The target is a bacterial acyl-CoA thioester hydrolase: MAPYSHRVQYYETDMMGVVHHANYIHWMEEARIQWMDQLGFPYAAMEEKGIVSPVKAISCEYKTPCTFGDTVSVNISVESFNGVVMTIRYVMRKNPDDIVCEARSEHVFLTREGRFVRLKREMPDFCEAIESSMNTATGKEQES

The starting design is a minibinder of 73 residues: GVALRREGDDYVVDVTIDGNPGTLVFDAATIALFSVRMSDWRPDEAEVARTGEAEWRYRLFLRFEREARRALQ

Computed backbone of the complex, before any changes:
Amino acid sequence: MAPYSHRVQYYETDMMGVVHHANYIHWMEEARIQWMDQLGFPYAAMEEKGIVSPVKAISCEYKTPCTFGDTVSVNISVESFNGVVMTIRYVMRKNPDDIVCEARSEHVFLTREGRFVRLKREMPDFCEAIESSMNTATGKEQES
Amino acid sequence: GVALRREGDDYVVDVTIDGNPGTLVFDAATIALFSVRMSDWRPDEAEVARTGEAEWRYRLFLRFEREARRALQ
């Protein structure tokens, strides 16, 4: 999967020339949308089926700051998924390969009425794509 | 509400804005923001529909940081 690539813009920086920490939230969403497209399951198509996926939690650990003119890559991986809750890990790097932020987001899948969706029943191929991406990245094989 | 505590070399600030809790951790010596955790959110559905979730969270984050830094002086 190709990482999301973002070139820092002037409007994203503060008076000190440093990217405002909150902009990383926008990059996380952009990376997530691209990742779903690359898996073959665009977010818009999921919404057309009546399934929404709100973000329930975000955490960010800020490392080296980035500034105007930096190109930031956002590597996304699914850290855990149980069919109901998905946790995504983000590693953001600038040129050269300095880590600027390590982040996580937690997602649930709901109907528009707010009821939990059993994703393995409603979108089994998407669940398989998620799980396949995890097995390739981590080599996990757990069954009990 | 805002609650500040010192944990070793860190200031930990818990902020609640419009029923949305967040925790921000700063280096006590430099006041650099090290981490943010935001969970159990109560999104403003009308605003999220207008701007999208990421923009709504971005704006909430800015408010969290402002309130936390005010508590640090």

The site on the target has two parts. One is a strand running from Lys56 to Tyr62, entered through a loop at Ser53, Pro54 and Val55. The other is a helical face bearing His21, Ala22, Asn23, Ile25, His26, Glu29 and Arg32. The binder's fourth strand pairs with the target strand through backbone hydrogen bonds, while its second helix lies against the helical face. All structures and binding outcomes described here come from computation rather than measurement.

## Arg37Glu

Does Arg37Glu make the starting design a better binder? No, it is predicted to be a worse one. The binder's Arg37, on the pairing strand, rests against the target's Ser59. With glutamate there, the binder cannot be placed reliably, so the charge reversal may be unwelcome. The starting design remains the running best.

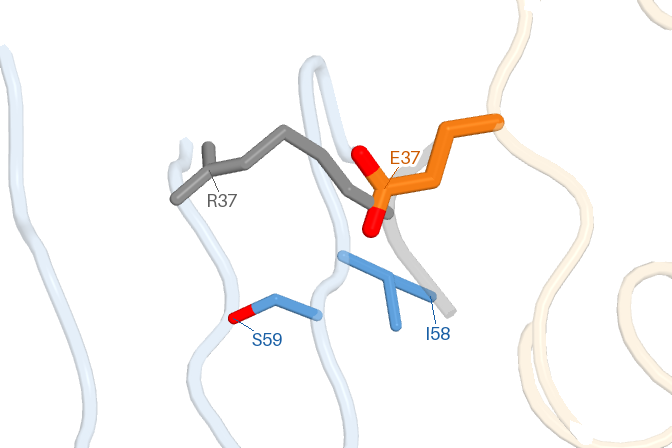
Arg37Glu overlaid on the earlier pose, with the old side chain in gray, the new one in orange, and the target's Ile58 and Ser59 in blue. In every panel, a dashed line is a polar contact in that particular model; some don't hold up in repeat predictions, and the text doesn't count them.

## Glu65Asp

What is the expected effect of Glu65Asp? It is expected to diminish binding. The binder's Glu65 only grazes the target's His21, yet the variant has no dependable pose. So faint a contact explains little; aspartate's poorer fit in a helix may matter more.

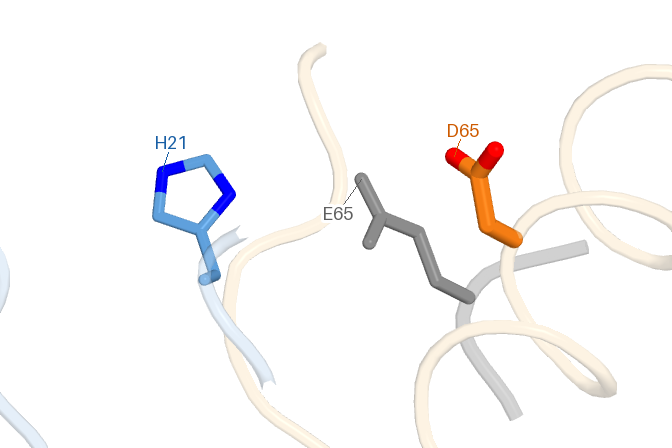
Glu65Asp overlaid on the earlier pose, beside the target's His21.

## Glu53Trp/Glu55Asp

Does Glu53Trp/Glu55Asp make this a weaker binder? Yes, it is predicted to be weaker. On the binder's helix, Glu53 touches the target's Pro54 and Glu55 hydrogen-bonds to the target's His26. The variant's placement is uncertain. Added bulk at 53 or shorter reach at 55 could be responsible, but the pair does not separate them.

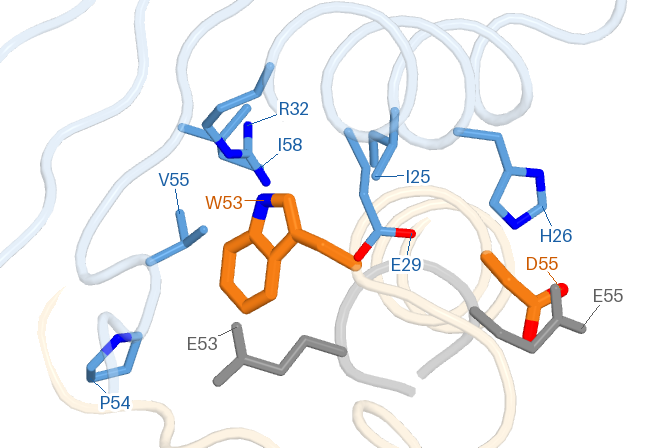
Glu53Trp/Glu55Asp overlaid on the earlier pose, near the target's His26, Glu29, Pro54 and Val55.

## Ser35Phe

Does Ser35Phe cost anything in binding? Yes, predicted binding falls. The binder's small, polar Ser35 lies against the target's Glu61 across the paired strands. A large nonpolar ring may suit that charged neighbor poorly, though no reliable pose shows where it would sit.

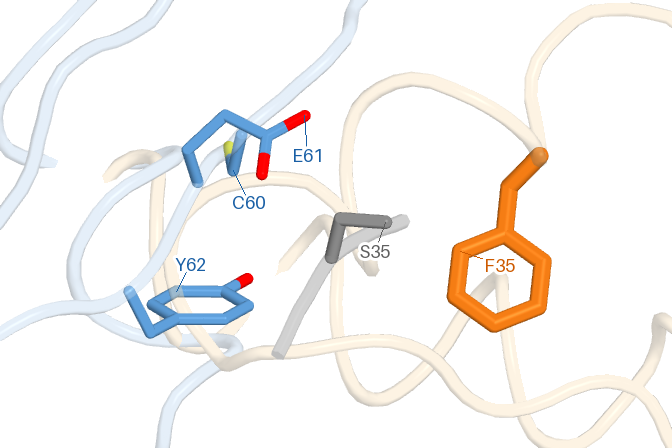
Ser35Phe overlaid on the earlier pose, with the target's Cys60, Glu61 and Tyr62.

## Phe61Gln

Is it correct to say that Phe61Gln outperforms the running best? No, it is predicted to underperform. The binder's Phe61 reaches from the helix to cover the target's His21, Ala22 and Ile25. Polar glutamine probably cannot replace the ring on this largely nonpolar patch, and the variant finds no clear position.

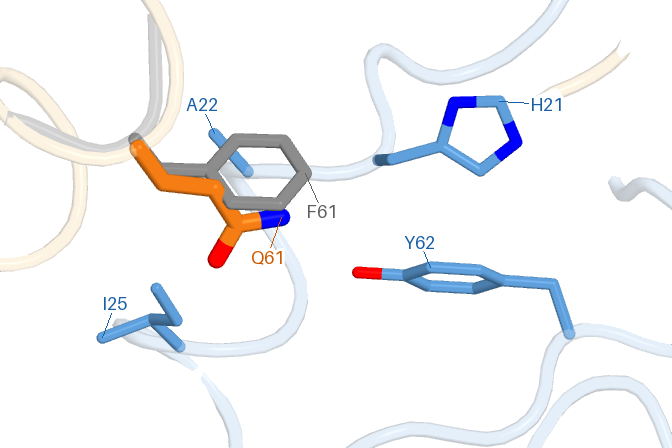
Phe61Gln overlaid on the earlier pose, among the target's His21, Ala22, Ile25 and Tyr62.

## Glu53Met

Does Glu53Met make this a better binder? No, the prediction is a worse one. Methionine keeps a long side chain where the binder's Glu53 meets the target's Pro54, but removes the charge. A polar tip may be useful there, although the modelled complex is too uncertain to tell.

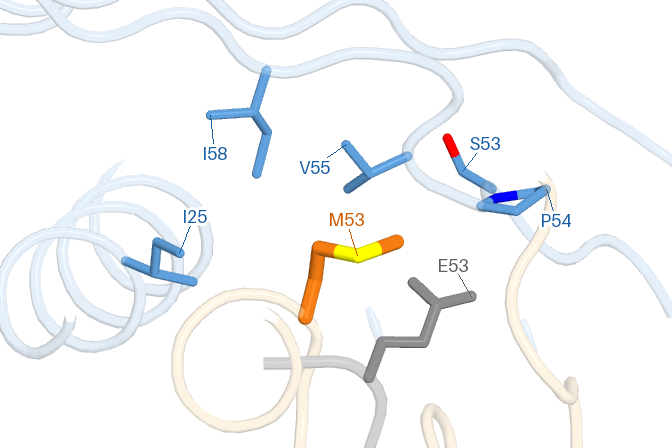
Glu53Met overlaid on the earlier pose, near the target's Ser53, Pro54 and Val55.

## Ala54Ser

What should Ala54Ser do to binding? It is expected to reduce it. The binder's Ala54 sits against the target's Glu29, and the serine variant has no trustworthy pose. Serine is more polar and less favorable in a helix, either of which could unsettle this close approach.

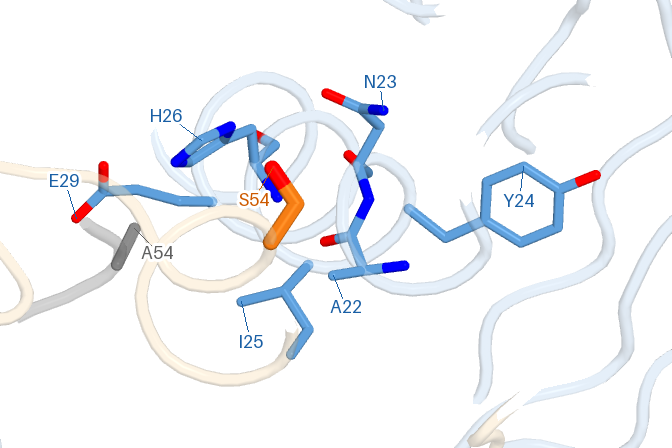
Ala54Ser overlaid on the earlier pose, facing the target's Ile25, His26 and Glu29.

## Arg37Thr/Glu55Asp

Does Arg37Thr/Glu55Asp weaken the binder? Yes, computed binding is weaker. Both mutations shorten side chains that reach the target, Arg37 to the target's Ser59 and Glu55 to its His26. Lost reach is a plausible cause, but the variant's position is unresolved and neither mutation can be blamed alone.

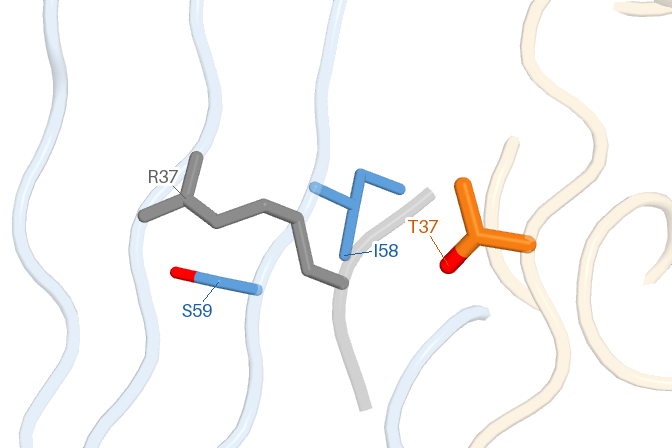
Arg37Thr overlaid on the earlier pose, beside the target's Ile58 and Ser59.

## Ser35Asn

Does Ser35Asn cost any binding? Yes, a loss is predicted. Asparagine keeps the binder polar opposite the target's Glu61, yet gives no dependable complex. Polarity alone therefore seems insufficient, and serine's small size may count.

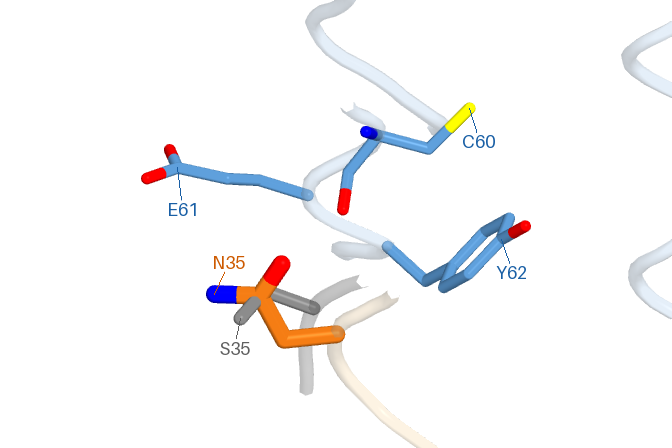
Ser35Asn with the target's Cys60, Glu61 and Tyr62.

## Arg37Gly

Is it fair to say that Arg37Gly outperforms the running best? No, it underperforms in the prediction. Glycine removes the side chain that meets the target's Ser59 and may loosen the binder's strand; the pose becomes uncertain. Like glutamate and threonine, it lacks arginine's length and positive charge, which could be the shared problem.

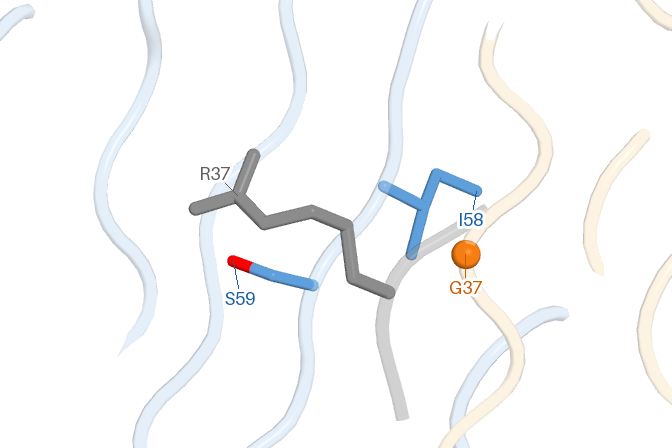
Arg37Gly overlaid on the earlier pose, next to the target's Ile58 and Ser59.

## Ser35Leu

Does Ser35Leu improve the binder? No, it is predicted to bind less well. Leucine replaces the serine touching the target's Glu61, and no clear pose emerges. Phenylalanine, asparagine and leucine are all larger than serine, suggesting limited room. However, such varied mutations unsettle the starting design that its interface may simply be fragile.

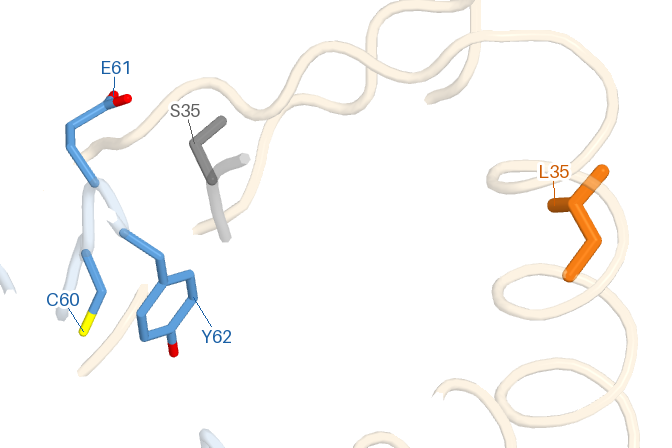
Ser35Leu overlaid on the earlier pose, opposite the target's Cys60, Glu61 and Tyr62.

## Glu53Asp

What is the expected effect of Glu53Asp? It is expected to have essentially none. The binder's Glu53 touches the target's Pro54, whereas aspartate gives up that contact and lies near the like charge of the target's Glu29. Since methionine fares worse, keeping an acidic group may matter more than keeping length. The starting design is still the running best.

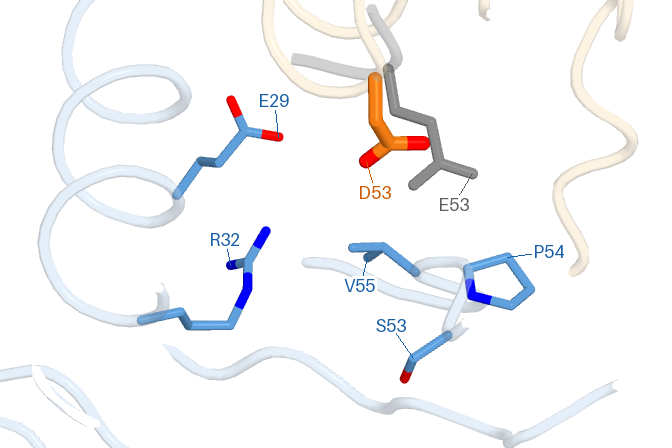
Glu53Asp with the target's Glu29, Arg32, Pro54 and Val55.

## Phe34Lys

Does Phe34Lys make this a weaker binder? No, it is predicted to be far stronger, and becomes the running best. At this position on the binder's strand, both residues form the same backbone hydrogen bond with the target's Tyr62. Elsewhere, the binder's Glu53 leaves the target's Pro54 and nears its Glu29, while the binder's Arg57 loses a hydrogen bond to the target's Val55 backbone.

These contacts do not explain the gain. One possibility is that lysine suits a solvent-facing position better than a nonpolar ring does, helping the strand adopt its pairing shape.

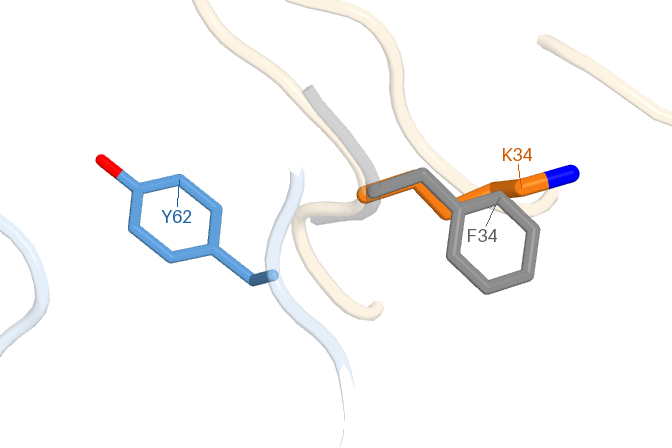
Phe34Lys beside the target's Tyr62.

## Tyr58Leu

Does Tyr58Leu, added to Phe34Lys, cost anything? Yes, predicted binding drops, and the mutation is not kept. Tyr58 on the binder's helix spans the target's Ala22, Asn23 and His26, but leucine misses Asn23. The binder also loses Ala54's packing against the target's Glu29 and Glu55's hydrogen bond to the target's His26. The broad ring may help seat the whole helix, and moving the binder's Glu53 away from the target's Glu29 apparently does not compensate.

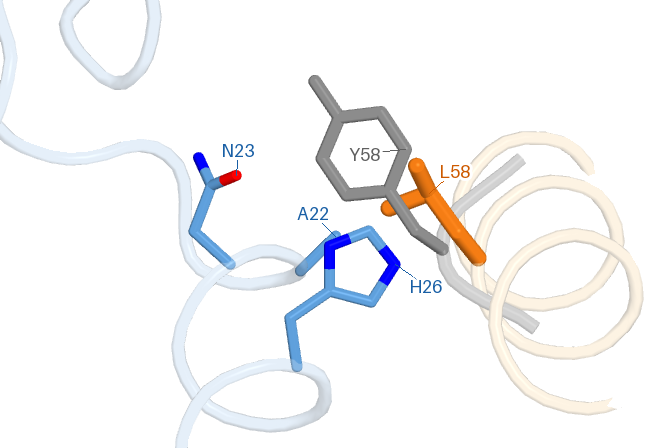
Tyr58Leu against the target's Ala22, Asn23 and His26.

## Ala54Val

Is it correct to say that Ala54Val outperforms the running best? No, predicted performance is on par. In the running best, the binder's Ala54 touches the target's His26 and Glu29, and its backbone hydrogen-bonds to that glutamate. Valine keeps the packing without the bond. Meanwhile, the binder's Trp41 gains contact with the target's Val55, Lys56 and Ala57, and the binder's Glu53 leaves the like charge of the target's Glu29. These shifts may cancel out, and alanine stays.

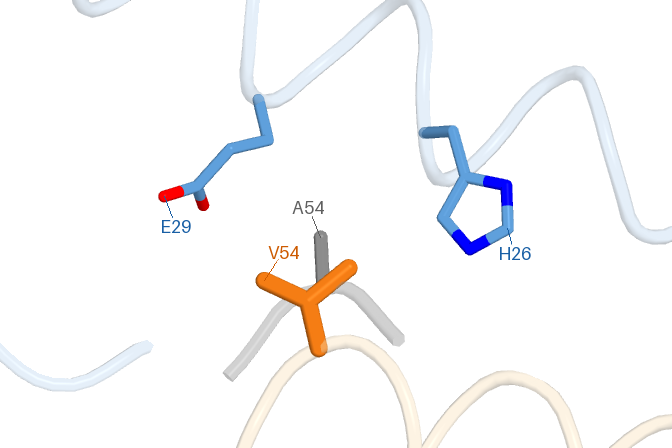
Ala54Val against the target's His26 and Glu29.

## Arg57Leu

Does Arg57Leu make this a better binder? Yes, it is predicted to be far better. Arg57 on the binder's helix lies against the target's nonpolar Ile25 and Val55, with its charge close to the target's positive Arg32. Leucine retains the Ile25 contact and probably benefits from removing that repulsion while matching the nonpolar surface.

The binder's loop also shifts: Trp41 trades the target's Ile58 for its Val55, Lys56 and Ala57, and Asp40 loses its backbone bond with the target's Lys56. The running best now carries Phe34Lys/Arg57Leu.

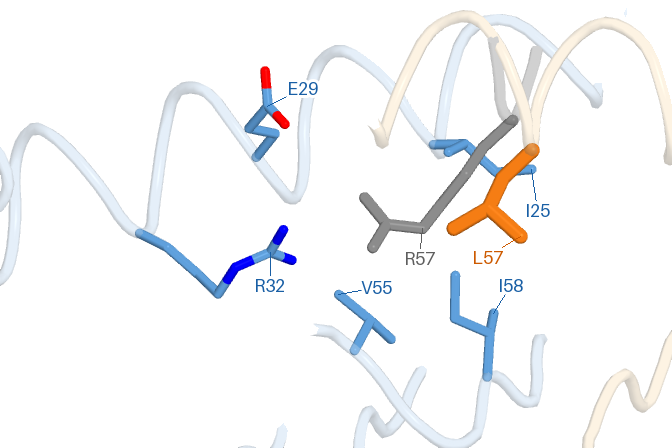
Arg57Leu among the target's Ile25, Glu29, Arg32, Val55 and Ile58.

## Trp41Asp/Glu53Val

What is Trp41Asp/Glu53Val expected to do? It is expected to diminish binding greatly, so neither mutation is kept. The binder's Trp41 covers the target's Val55, Lys56 and Ala57. The binder's Glu53, although near the target's Glu29, now touches its Pro54 and Val55 and hydrogen-bonds to the Val55 backbone. The variant has no reliable placement. Aspartate offers little nonpolar surface and valine's side chain cannot hydrogen-bond, so either or both could contribute.

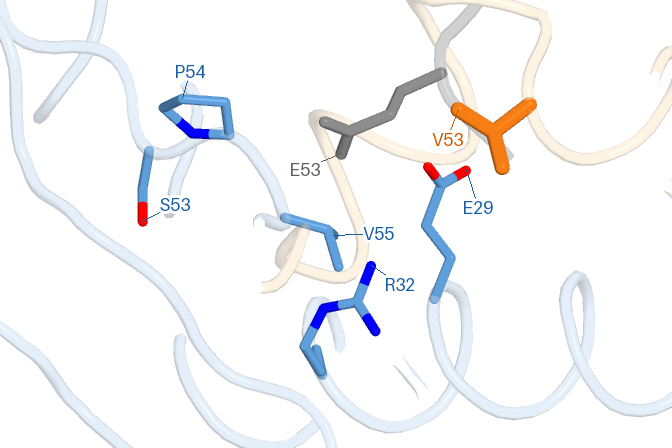
Glu53Val overlaid on the earlier pose, near the target's Glu29, Arg32, Pro54 and Val55.

## Pro21Arg/Trp41Leu

Does Pro21Arg/Trp41Leu weaken binding? No, predicted binding is stronger, and both mutations join the running best. Binder position 21, on the third strand, has no consistent target contact as proline or arginine. In the loop, Leu41 keeps tryptophan's contacts with the target's Val55, Lys56 and Ala57 and adds backbone hydrogen bonding to that lysine.

Nearby, the binder's Asp40 regains its backbone bond with the target's Lys56, Met38 settles against the target's Ile58, and Arg37 forms a salt bridge with the target's Glu106, while Ser39 leaves the target's Ala57. The smaller leucine may let the strands pair more closely, but removing a strand proline could also help the fold, so the credit cannot be divided.

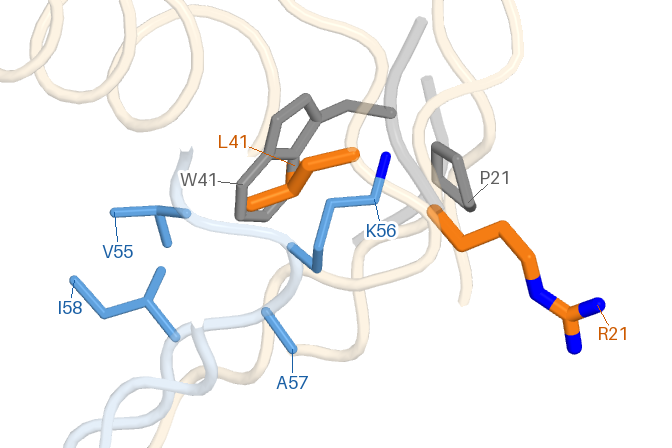
Pro21Arg/Trp41Leu with the target's Val55, Lys56, Ala57 and Ile58.

## What the target wants

The overall best design carries Pro21Arg/Phe34Lys/Trp41Leu/Arg57Leu and is predicted to bind far better than the start, with a confidently modelled interface: GVALRREGDDYVVDVTIDGNRGTLVFDAATIALKSVRMSDLRPDEAEVARTGEAEWLYRLFLRFEREARRALQ

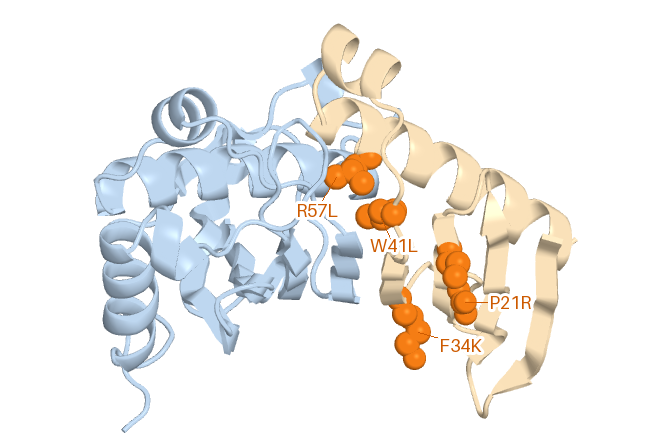
The whole final complex, with the target in pale blue, the binder in pale orange, and side chains that differ from the start as orange spheres.

The predictions favor a binder that pairs along the target's strand, with the backbones of binder residues 34, 36 and 38 bonding to the target's Tyr62, Cys60 and Ile58, and those of 40 and 41 to its Lys56. On this stretch of the binder they prefer lysine to phenylalanine at 34, a small serine at 35, and a long, positive arginine at 37, within reach of the target's Glu106. A nonpolar side chain seems to suit 41, though leucine's advantage is seen only together with the binder's Arg21.

On the binder's helix, they favor nonpolar leucine at 57 against the target's Ile25 and Val55, and aromatic rings at 58 and 61 over the helical face around the target's Ala22. Binder position 54 accepts alanine or valine, and 53 accepts either acidic residue despite the target's nearby Glu29. Glutamate is retained at 55, where it bonds to the target's His26, although its replacement is never tested alone.

The predictions argue against a positive charge at binder position 57 beside the target's Arg32, larger side chains at 35, and giving up the arginine at 37 or the rings at 58 and 61. In the starting design they also disfavor methionine at 53, serine at 54 and aspartate at 65. Overall, they favor continuous backbone pairing beside a helix that meets the target with nonpolar and aromatic side chains.